A nanobody against a Bacillales tetratricopeptide repeat protein

The surface this nanobody covers lies toward the C-terminal end of a tetratricopeptide repeat group 5 domain-containing protein from Bacillales. It combines a largely aliphatic helical face, an aspartate and a glycine turn at one edge, and a terminal stretch rich in isoleucine and phenylalanine.

The target sequence is: MNTKSNFRERLNKAIALREDGRAKQDMAILKEARDLLLNMSKDHPDNAEINYQIGIAYDNSGLNNKAIPYYVKSIDQGLSGSDLQRCLFGLKACSAPLSIRIFACGGFST

The starting nanobody is: QVQLVESGGGLVQAGGSLRLSCAASGSTGVPLIMGWYRQAPGKQRELVAAIDVLGGTEYADSVKGRFTLSRDNAKNTVYLQMNSLKPEDTAVYYCNVKRGRLYWGQGTQVTVSS

Predicted starting complex, target first:
């Protein structure tokens, strides 16, 4: 199995598992899906879709504080379309304050 | 690659108003943060205003109550409404956008005469 086929197949399986865990409200299944996604992120740290899915997996488990940095990272990596809209909704639901100063550069302040 | 198109600078009398615009194009999604910095001759570049993807804003103390920042995510455009302008606001204003990397506009001159 080539690397590109393996990546999409692994991601689709992890997403399906997360959706099953959400539908059943099963925290163990949600953790399993999250662990698969976290493993994938080691090999694909710049992938917006993987980071978005990790955010959802934490959010589905009620772990909002852990979801926020993954949602923010996925947006910064160019998440788009319906995933972006759902991500923004999730980020608003977390009541997350974003630190504008951390993401802006070019001033002479620290 | 993000491309920034700035507009709206110019010469205005003290007490007047200007509206700066900066449109970001050439990438997927929306910028995480958009904003404006300014630099007067012989001074350091300073933050004027910034707005995040959720609409949260931050303003320099010197412009609070006079400047209003807004963004339109459908157009990836940030707007700076500058009211009650003072000669001290005279500077080159630079659009700044975060979408992975930081991107800077070429700058637009704002000159406020007394």
């Amino acid at each position: 199995m080539n690397t590109k086929s393996n990546f999409r197949e692994r991601l689709n399986k992890a997403i399906a598992l997360r959706e099953d865990g959400r539908a059943k409200q099963d925290m163990a299944i949600l953790k399993e899906a999250r662990d698969l996604l976290l493993n994938m992120s080691k090999d694909h740290p710049d992938n917006a879709e993987i980071n978005y899915q990790i955010g959802i997996a934490y959010d589905n488990s009620g772990l909002n504080n852990k979801a926020i940095p993954y949602y923010v990272k996925s947006i910064d990596q160019g998440l788009s379309g319906s995933d972006l809209q759902r991500c923004l909704f999730g980020l608003k639901a977390c009541s997350a304050p974003l630190s504008i100063r951390i993401f802006a550069c070019g001033g002479f302040s620290t | 690659q993000v491309q920034l198109v700035e507009s709206g600078g110019g010469l205005v009398q003290a007490g007047g108003s200007l509206r700066l615009s900066c449109a970001a194009s050439g990438s997927t999604g929306v910028p995480l943060i958009m904003g404006w910095y300014r630099q007067a001759p012989g001074k350091q570049r300073e933050l004027v205003a910034a707005i995040d993807v959720l609409g949260g804003t931050e303003y320099a103390d010197s412009v609070k109550g006079r400047f209003t920042l807004s963004r339109d995510n459908a157009k990836n455009t940030v707007y700076l409404q500058m009211n009650s302008l003072k000669p001290e606001d005279t500077a080159v204003y630079y659009c700044n956008v975060k979408r992975g990397r930081l991107y800077w506009g070429q700058g637009t001159q704002v000159t406020v005469s007394s």

Every structure and binding outcome here is a computer prediction, with nothing measured. Numbering runs sequentially along each chain rather than by an antibody scheme. Edits are always in the binder, and each variant is built on the working design, the best so far.

At the outset, the binder's CDR1 lays Val30 against target Leu84 and Leu32 against target Val72, Ile75 and Asp76. In CDR2, Val53 meets target Ile75 and Leu88, and Leu54 meets target Leu91, Lys92 and Leu98. CDR3 gathers around target Asp76.

We begin with Thr28Ile/Gly100Asn. Thr28 in CDR1 hydrogen-bonds to the backbone of target Gly78, while Gly100 in CDR3 makes two backbone hydrogen bonds to target Asp76. In the presence of these edits, predicted binding appears greatly diminished, and no reliable pose emerges. Isoleucine lacks the hydroxyl, and asparagine may crowd a close backbone approach, but either could be responsible.

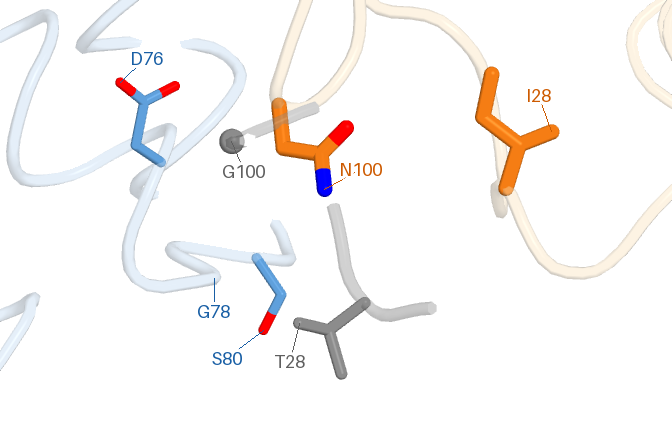
Gly100Asn and Thr28Ile near target Asp76, Gly78 and Ser80, with old side chains gray, new ones orange and target residues blue. The close-ups each come from a single predicted structure, whose polar contacts are dashed; the text counts only contacts that most of the models share.

Leu32Pro/Asp52Gly changes the leucine lying against target Val72, Ile75 and Asp76, and a CDR2 aspartate resting on target Leu98. This binder is a far weaker predicted hit than the working design, with no dependable placement. Proline restricts the backbone and glycine loosens it, so both loops may lose shape as well as packing.

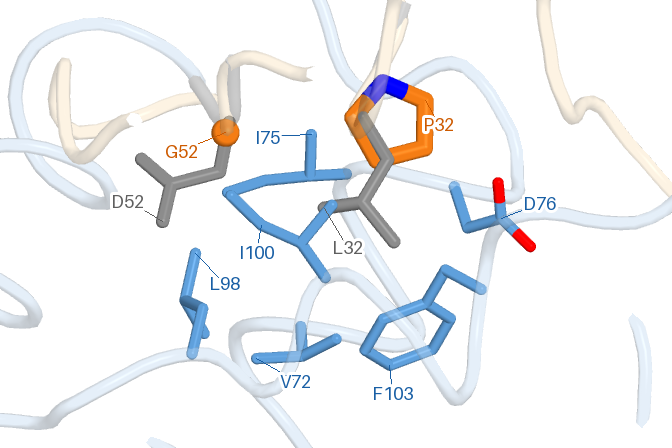
Leu32Pro and Asp52Gly, laid onto the earlier pose, with target Val72, Ile75, Asp76 and Leu98.

Leu32Val/Ala50Asp alters the same leucine and a CDR2 alanine that grazes target Ile100. In comparison to the working design, it shows a large loss of predicted affinity, and its docking is uncertain. Valine may be too short to reach the helix, or aspartate may resent its greasy surroundings.

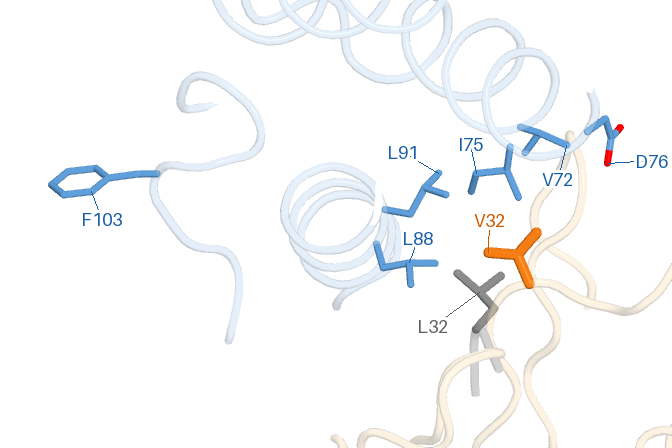
Leu32Val beside target Val72, Ile75 and Asp76.

Leu32His/Asp52Phe/Arg99Tyr revisits the residues on target Val72 and Leu98, and adds CDR3 Arg99, which hydrogen-bonds to the backbone of target Asp76. With these edits, computed binding comes out much weaker, without a trustworthy complex. Three rings replace three more adaptable side chains, and their effects cannot be separated.

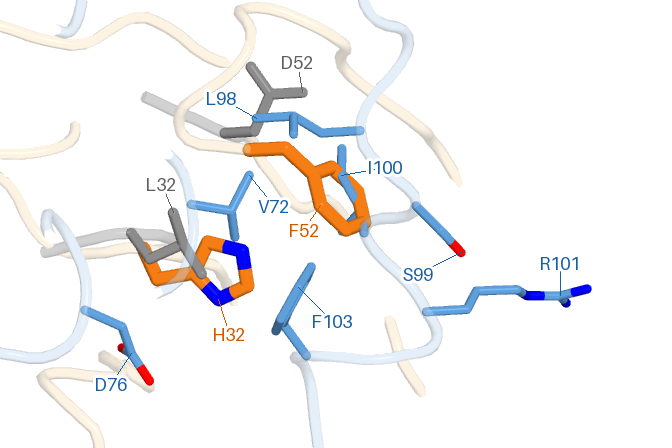
Leu32His and Asp52Phe, overlaid on the earlier pose, with target Val72, Asp76, Leu98 and Phe103.

In Ile33Trp/Arg99Lys/Gly100Tyr, the CDR1 isoleucine sits against target Phe103, and the other two residues hydrogen-bond to target Asp76. Next to the working design, this variant is predicted to bind far worse, and it finds no convincing pose. Lysine keeps the charge, so I suspect the two bulky aromatics, though arginine's guanidinium may matter too.

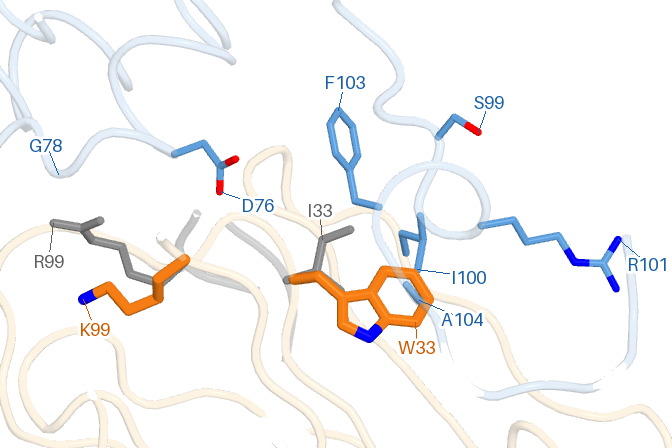
Ile33Trp and Arg99Lys, superposed on the earlier pose, with target Asp76, Gly78 and Phe103.

Thr28Arg/Gly56Ala replaces the threonine bonded to target Gly78 and a CDR2 glycine that skims target Ile100. In the presence of this pair, modelled binding appears enhanced, and it becomes the working design. Arg28 only brushes target Gly78 and Ser80, and Ala56 brushes target Phe103. The pose shifts, however: binder Leu32 and Asp52 gain target Ile102, and Ile33 gains target Phe108. That extra hydrophobic burial probably explains the gain better than either new side chain's own contacts.

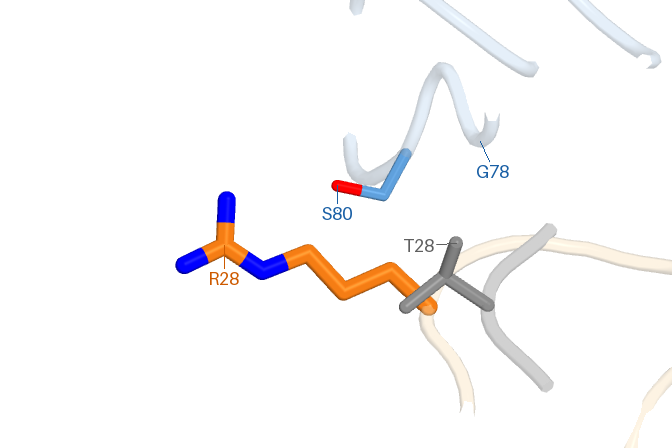
Thr28Arg beside target Gly78 and Ser80.

Gly29Ala/Lys98Tyr involves a CDR1 glycine lightly touching target Gly78, Leu79, Ser80 and Leu84, and a CDR3 lysine that forms a salt bridge with target Asp76 and leans on target Phe108. The resulting binder is a much weaker predicted hit, with no credible pose. Tyrosine cannot supply the salt bridge, a plausible cause, although the added methyl could also disturb CDR1.

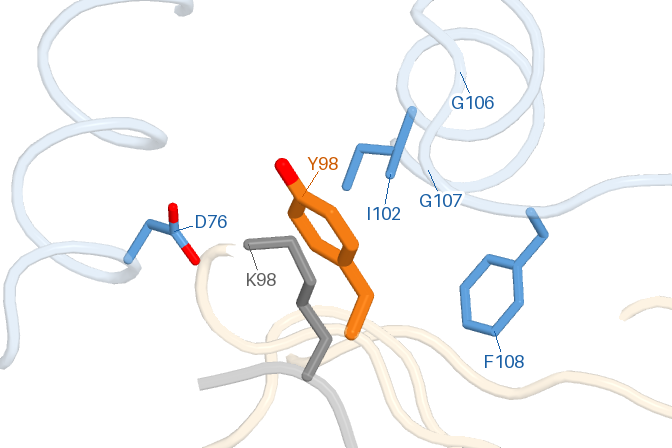
Lys98Tyr with target Asp76, Ile102 and Phe108.

For Leu32Lys/Asp52Phe, the leucine now contacts target Val72, Ile75, Asp76 and Ile102, and the aspartate lies against target Ile102 and Phe103. Compared with the working design, predicted affinity falls steeply and the placement is unreliable. Lysine would bring a charge into a mostly nonpolar site. Every replacement of Leu32 so far has fared badly, though always alongside another edit.

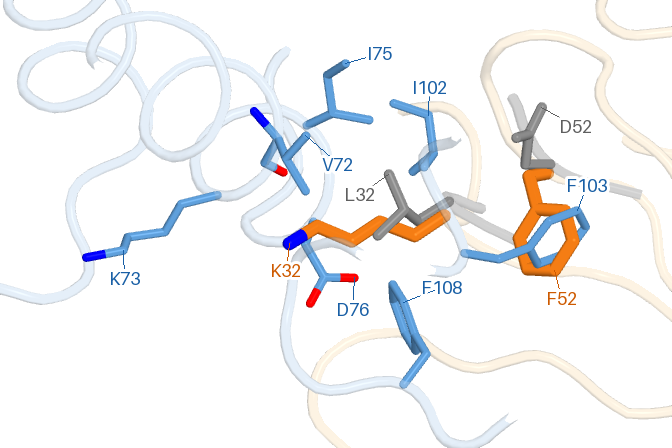
Leu32Lys and Asp52Phe, laid onto the earlier pose, with target Val72, Ile75, Asp76, Ile102 and Phe103.

Arg28Thr/Ile33Tyr changes the arginine grazing target Gly78 and Ser80 and the isoleucine contacting target Phe103 and Phe108. With these edits, predicted binding comes out weaker. Thr28 just reaches Gly78, and Tyr33 keeps only Phe108. The pose moves, so that binder Asp52 loses target Ile102 and Phe103, and Leu54 trades target Ile102 for Leu98. The larger ring may prevent the target's terminal stretch from settling against CDR2.

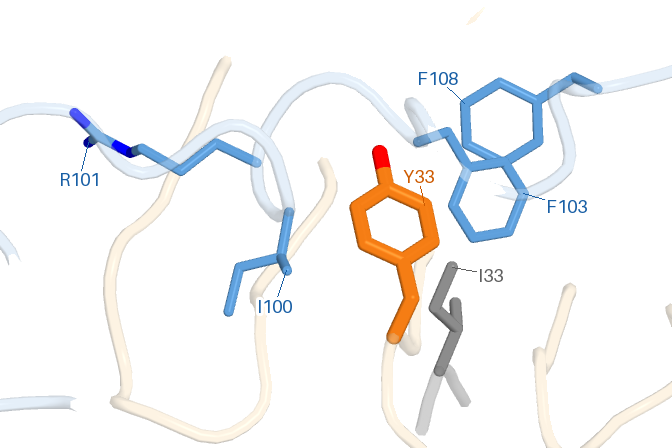
Ile33Tyr with target Ile100, Phe103 and Phe108.

Arg28Tyr/Arg99Asn removes two arginines, the first at the fringe by target Gly78 and Ser80, the second bonded to the target's Asp76 backbone and resting on Gly78. Next to the working design, the variant is expected to bind worse. Tyr28 skims Gly78, and Asn99 makes only slight contact with Asp76. Asparagine is probably too short to keep the hydrogen bond, though the change at 28 may contribute.

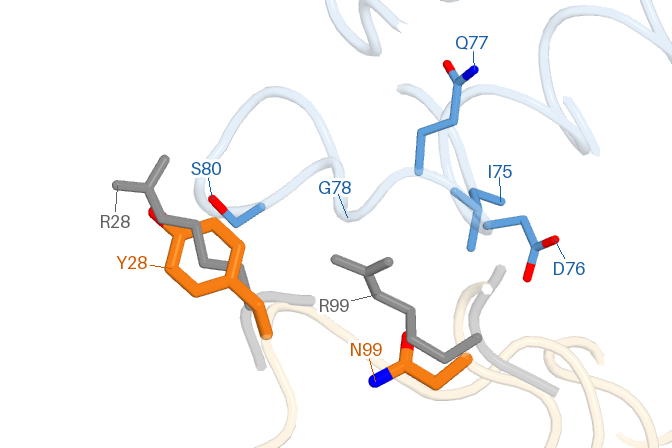
Arg99Asn and Arg28Tyr near target Asp76, Gly78 and Ser80.

Asp52Glu/Glu58Lys edits two CDR2 acids, the aspartate against target Ile102 and Phe103 and the glutamate against target Phe103. In their presence, predicted binding appears enhanced, and both edits are carried forward. The new residues touch the same partners, so the contacts do not explain the improvement. Glutamate's extra methylene and lysine's long aliphatic stem may suit these nonpolar neighbours, and swapping an acid for a base could relieve repulsion within CDR2.

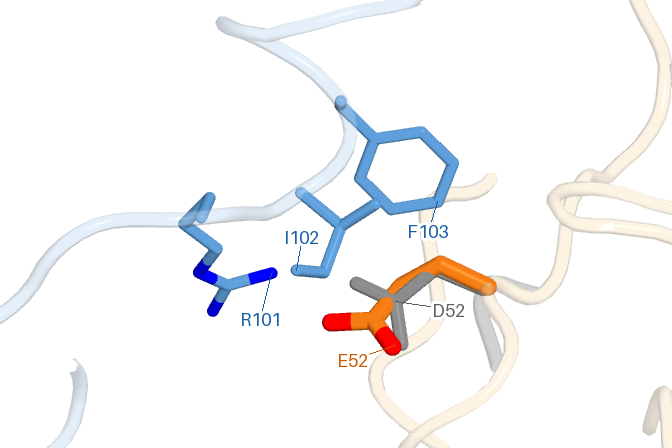
Asp52Glu with target Arg101, Ile102 and Phe103.

Asn96Asp/Lys98Ser/Arg99Glu is confined to CDR3, where Asn96 touches target Phe108, Lys98 pairs with target Asp76, and Arg99 bonds to that aspartate's backbone. This binder is a far weaker predicted hit and cannot be placed with confidence. Two positive charges go and two negative ones arrive near a target carboxylate, so repulsion and the missing salt bridge are likely reasons.

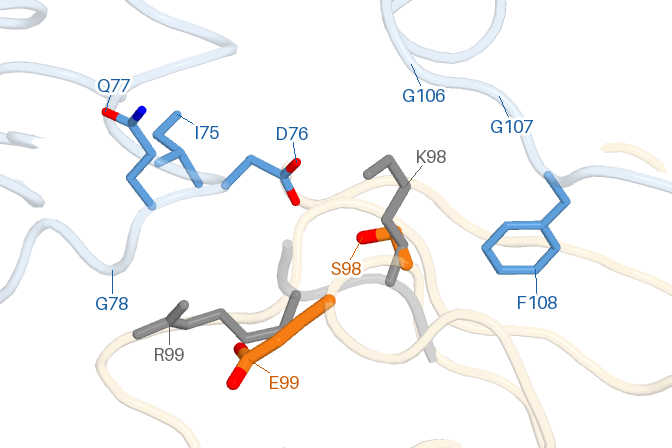
Lys98Ser and Arg99Glu, overlaid on the earlier pose, with target Asp76, Gly78 and Phe108.

In Ile51Tyr/Leu54Ile, the CDR2 isoleucine scarcely reaches target Phe103, while the leucine nestles against target Leu91, Lys92 and Ile102. Relative to the working design, computed affinity drops sharply, with no reliable pose. Branching closer to the backbone may spoil the fit at 54. Position 51 usually faces a nanobody's core, so tyrosine could equally distort the loop.

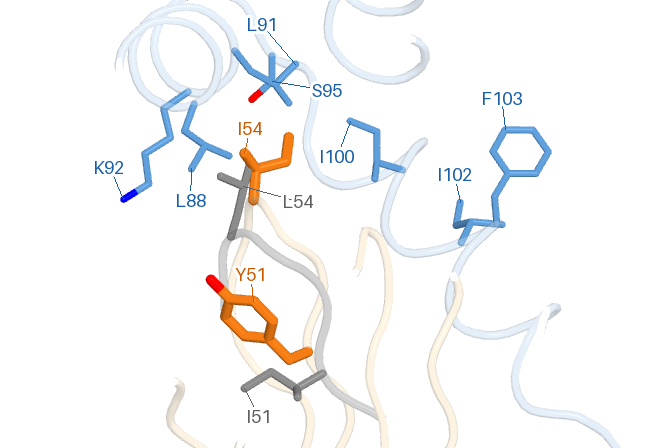
Leu54Ile and Ile51Tyr with target Leu91, Lys92, Ile102 and Phe103.

Gly29Asn/Asn96Leu/Gly100His replaces the glycine beside the target's Gly78 turn, the asparagine on target Phe108, and the glycine bonded to target Asp76. With these edits, modelled binding comes out much weaker, and the docking is again uncertain. Each variant altering either glycine has done poorly, which suggests limited room or special backbone angles, but neither has been changed alone.

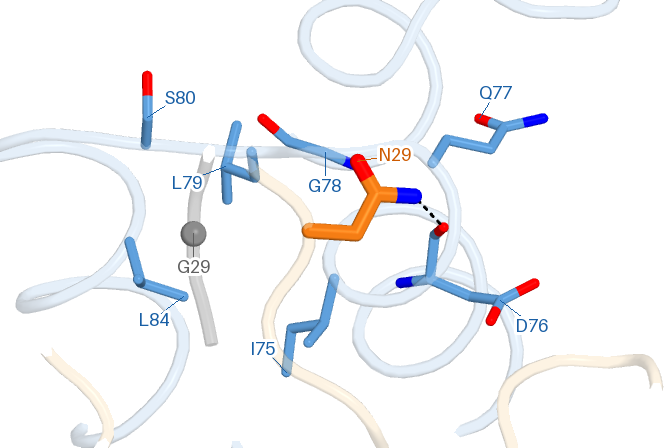
Gly29Asn with target Gly78, Leu79, Ser80 and Leu84.

Arg28Thr/Lys98Arg changes the arginine near target Gly78 and Ser80 and the lysine contacting target Asp76 and Phe108. Next to the working design, the variant is predicted to bind about equally well, and it is not adopted. Thr28 recovers its hydrogen bond to Gly78, and Arg98 keeps the salt bridge. Binder Glu52 gains a hydrogen bond to the target's Ile102 backbone, while Arg98 and binder Leu102 lose their packing on Phe108. These changes may cancel, and Arg28 seems dispensable here.

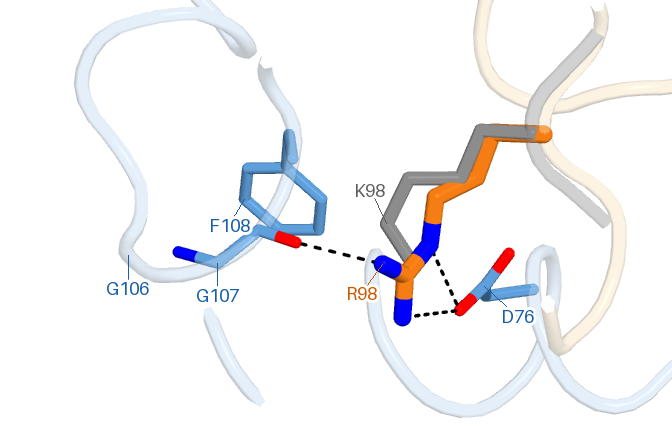
Lys98Arg with target Asp76 and Phe108.

Ala56Gly/Lys98Arg/Leu102Tyr alters the alanine grazing target Arg101 and Phe103, the lysine paired with target Asp76, and a CDR3 leucine against target Phe108. In the presence of these edits, predicted binding appears enhanced, making this the working design. Gly56 keeps the same light contacts, and Arg98 holds both Asp76 and Phe108. Tyr102 skims target Gly107 through Thr110. Binder Glu52 bonds to the target's Ile102 backbone, although binder Tyr37 and Asn96 leave Phe108. That bond also appeared in the previous variant without a net gain, so the benefit may lie in how the combination seats the target's tail.

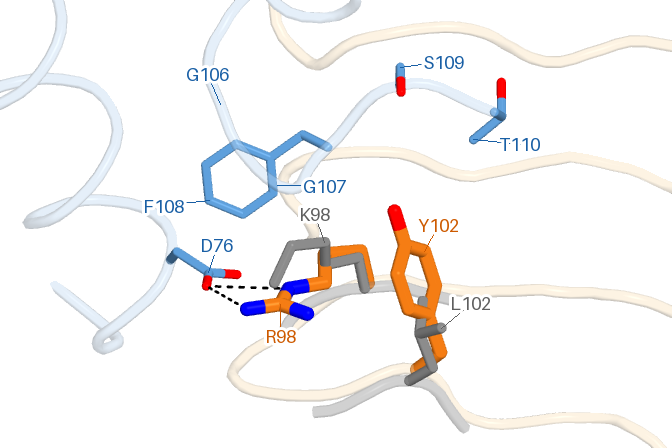
Lys98Arg and Leu102Tyr with target Asp76, Gly107, Phe108, Ser109 and Thr110.

Arg28Thr/Glu52Asp/Lys58Glu restores three starting residues. Arg28 grazes target Gly78 and Ser80, Glu52 bonds to target Ile102, and both Glu52 and Lys58 lie against target Phe103. This binder is a much weaker predicted hit than the working design. Thr28 regains its bond to Gly78, but the pose shifts, leaving Asp52 on target Leu98 and Ile100 and Glu58 on target Ile100. Binder Leu32 exchanges target Ile102 for Phe103, Ile33 loses target Phe108, and Ala50 loses target Phe103. Since Thr28 was tolerated earlier, the CDR2 pair is the likelier cause, perhaps because it sets the register of the target's terminal stretch.

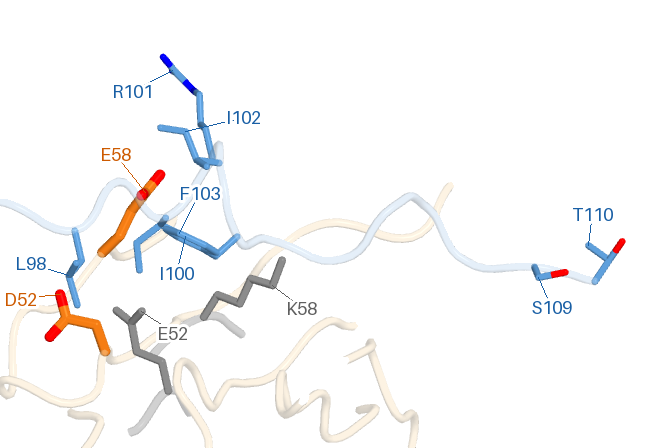
Glu52Asp and Lys58Glu with target Leu98, Ile100, Ile102 and Phe103.

The best design overall is therefore the one made by Ala56Gly/Lys98Arg/Leu102Tyr, which differs from the start by Thr28Arg/Asp52Glu/Glu58Lys/Lys98Arg/Leu102Tyr. It is predicted to bind far better than the starting nanobody, with a confidently modelled interface.

Its sequence is: QVQLVESGGGLVQAGGSLRLSCAASGSRGVPLIMGWYRQAPGKQRELVAAIEVLGGTKYADSVKGRFTLSRDNAKNTVYLQMNSLKPEDTAVYYCNVRRGRYYWGQGTQVTVSS

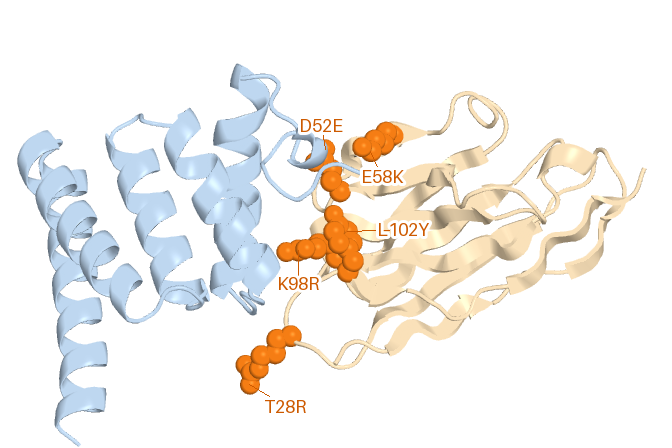
The whole final complex, with the target pale blue, the binder pale orange and side chains that differ from the start as orange spheres.

On the helical face, from target Val72 and Ile75 to Leu84, Leu88 and Leu91, the predictions favor aliphatic side chains like the binder's Val30, Leu32, Val53 and Leu54. Around target Asp76 they favor lysine or arginine at binder position 98 for the salt bridge, arginine at 99 to reach the backbone, and glycine at 100 for close hydrogen bonding. Against target Ile102, Phe103 and Phe108, they favor isoleucine at binder position 33, a small residue at 50, and the pair Glu52 and Lys58, which combines long stems for packing with a hydrogen bond from Glu52 to the target backbone.

Binder positions 28 and 56 look more permissive. The predictions disfavor acids near target Asp76, aromatic bulk at binder positions 33 and 52, replacing Leu32 or Leu54, and adding side chains at Gly29 or Gly100. Because every variant combines edits, these preferences rest on patterns across variants, and none is established for a single residue.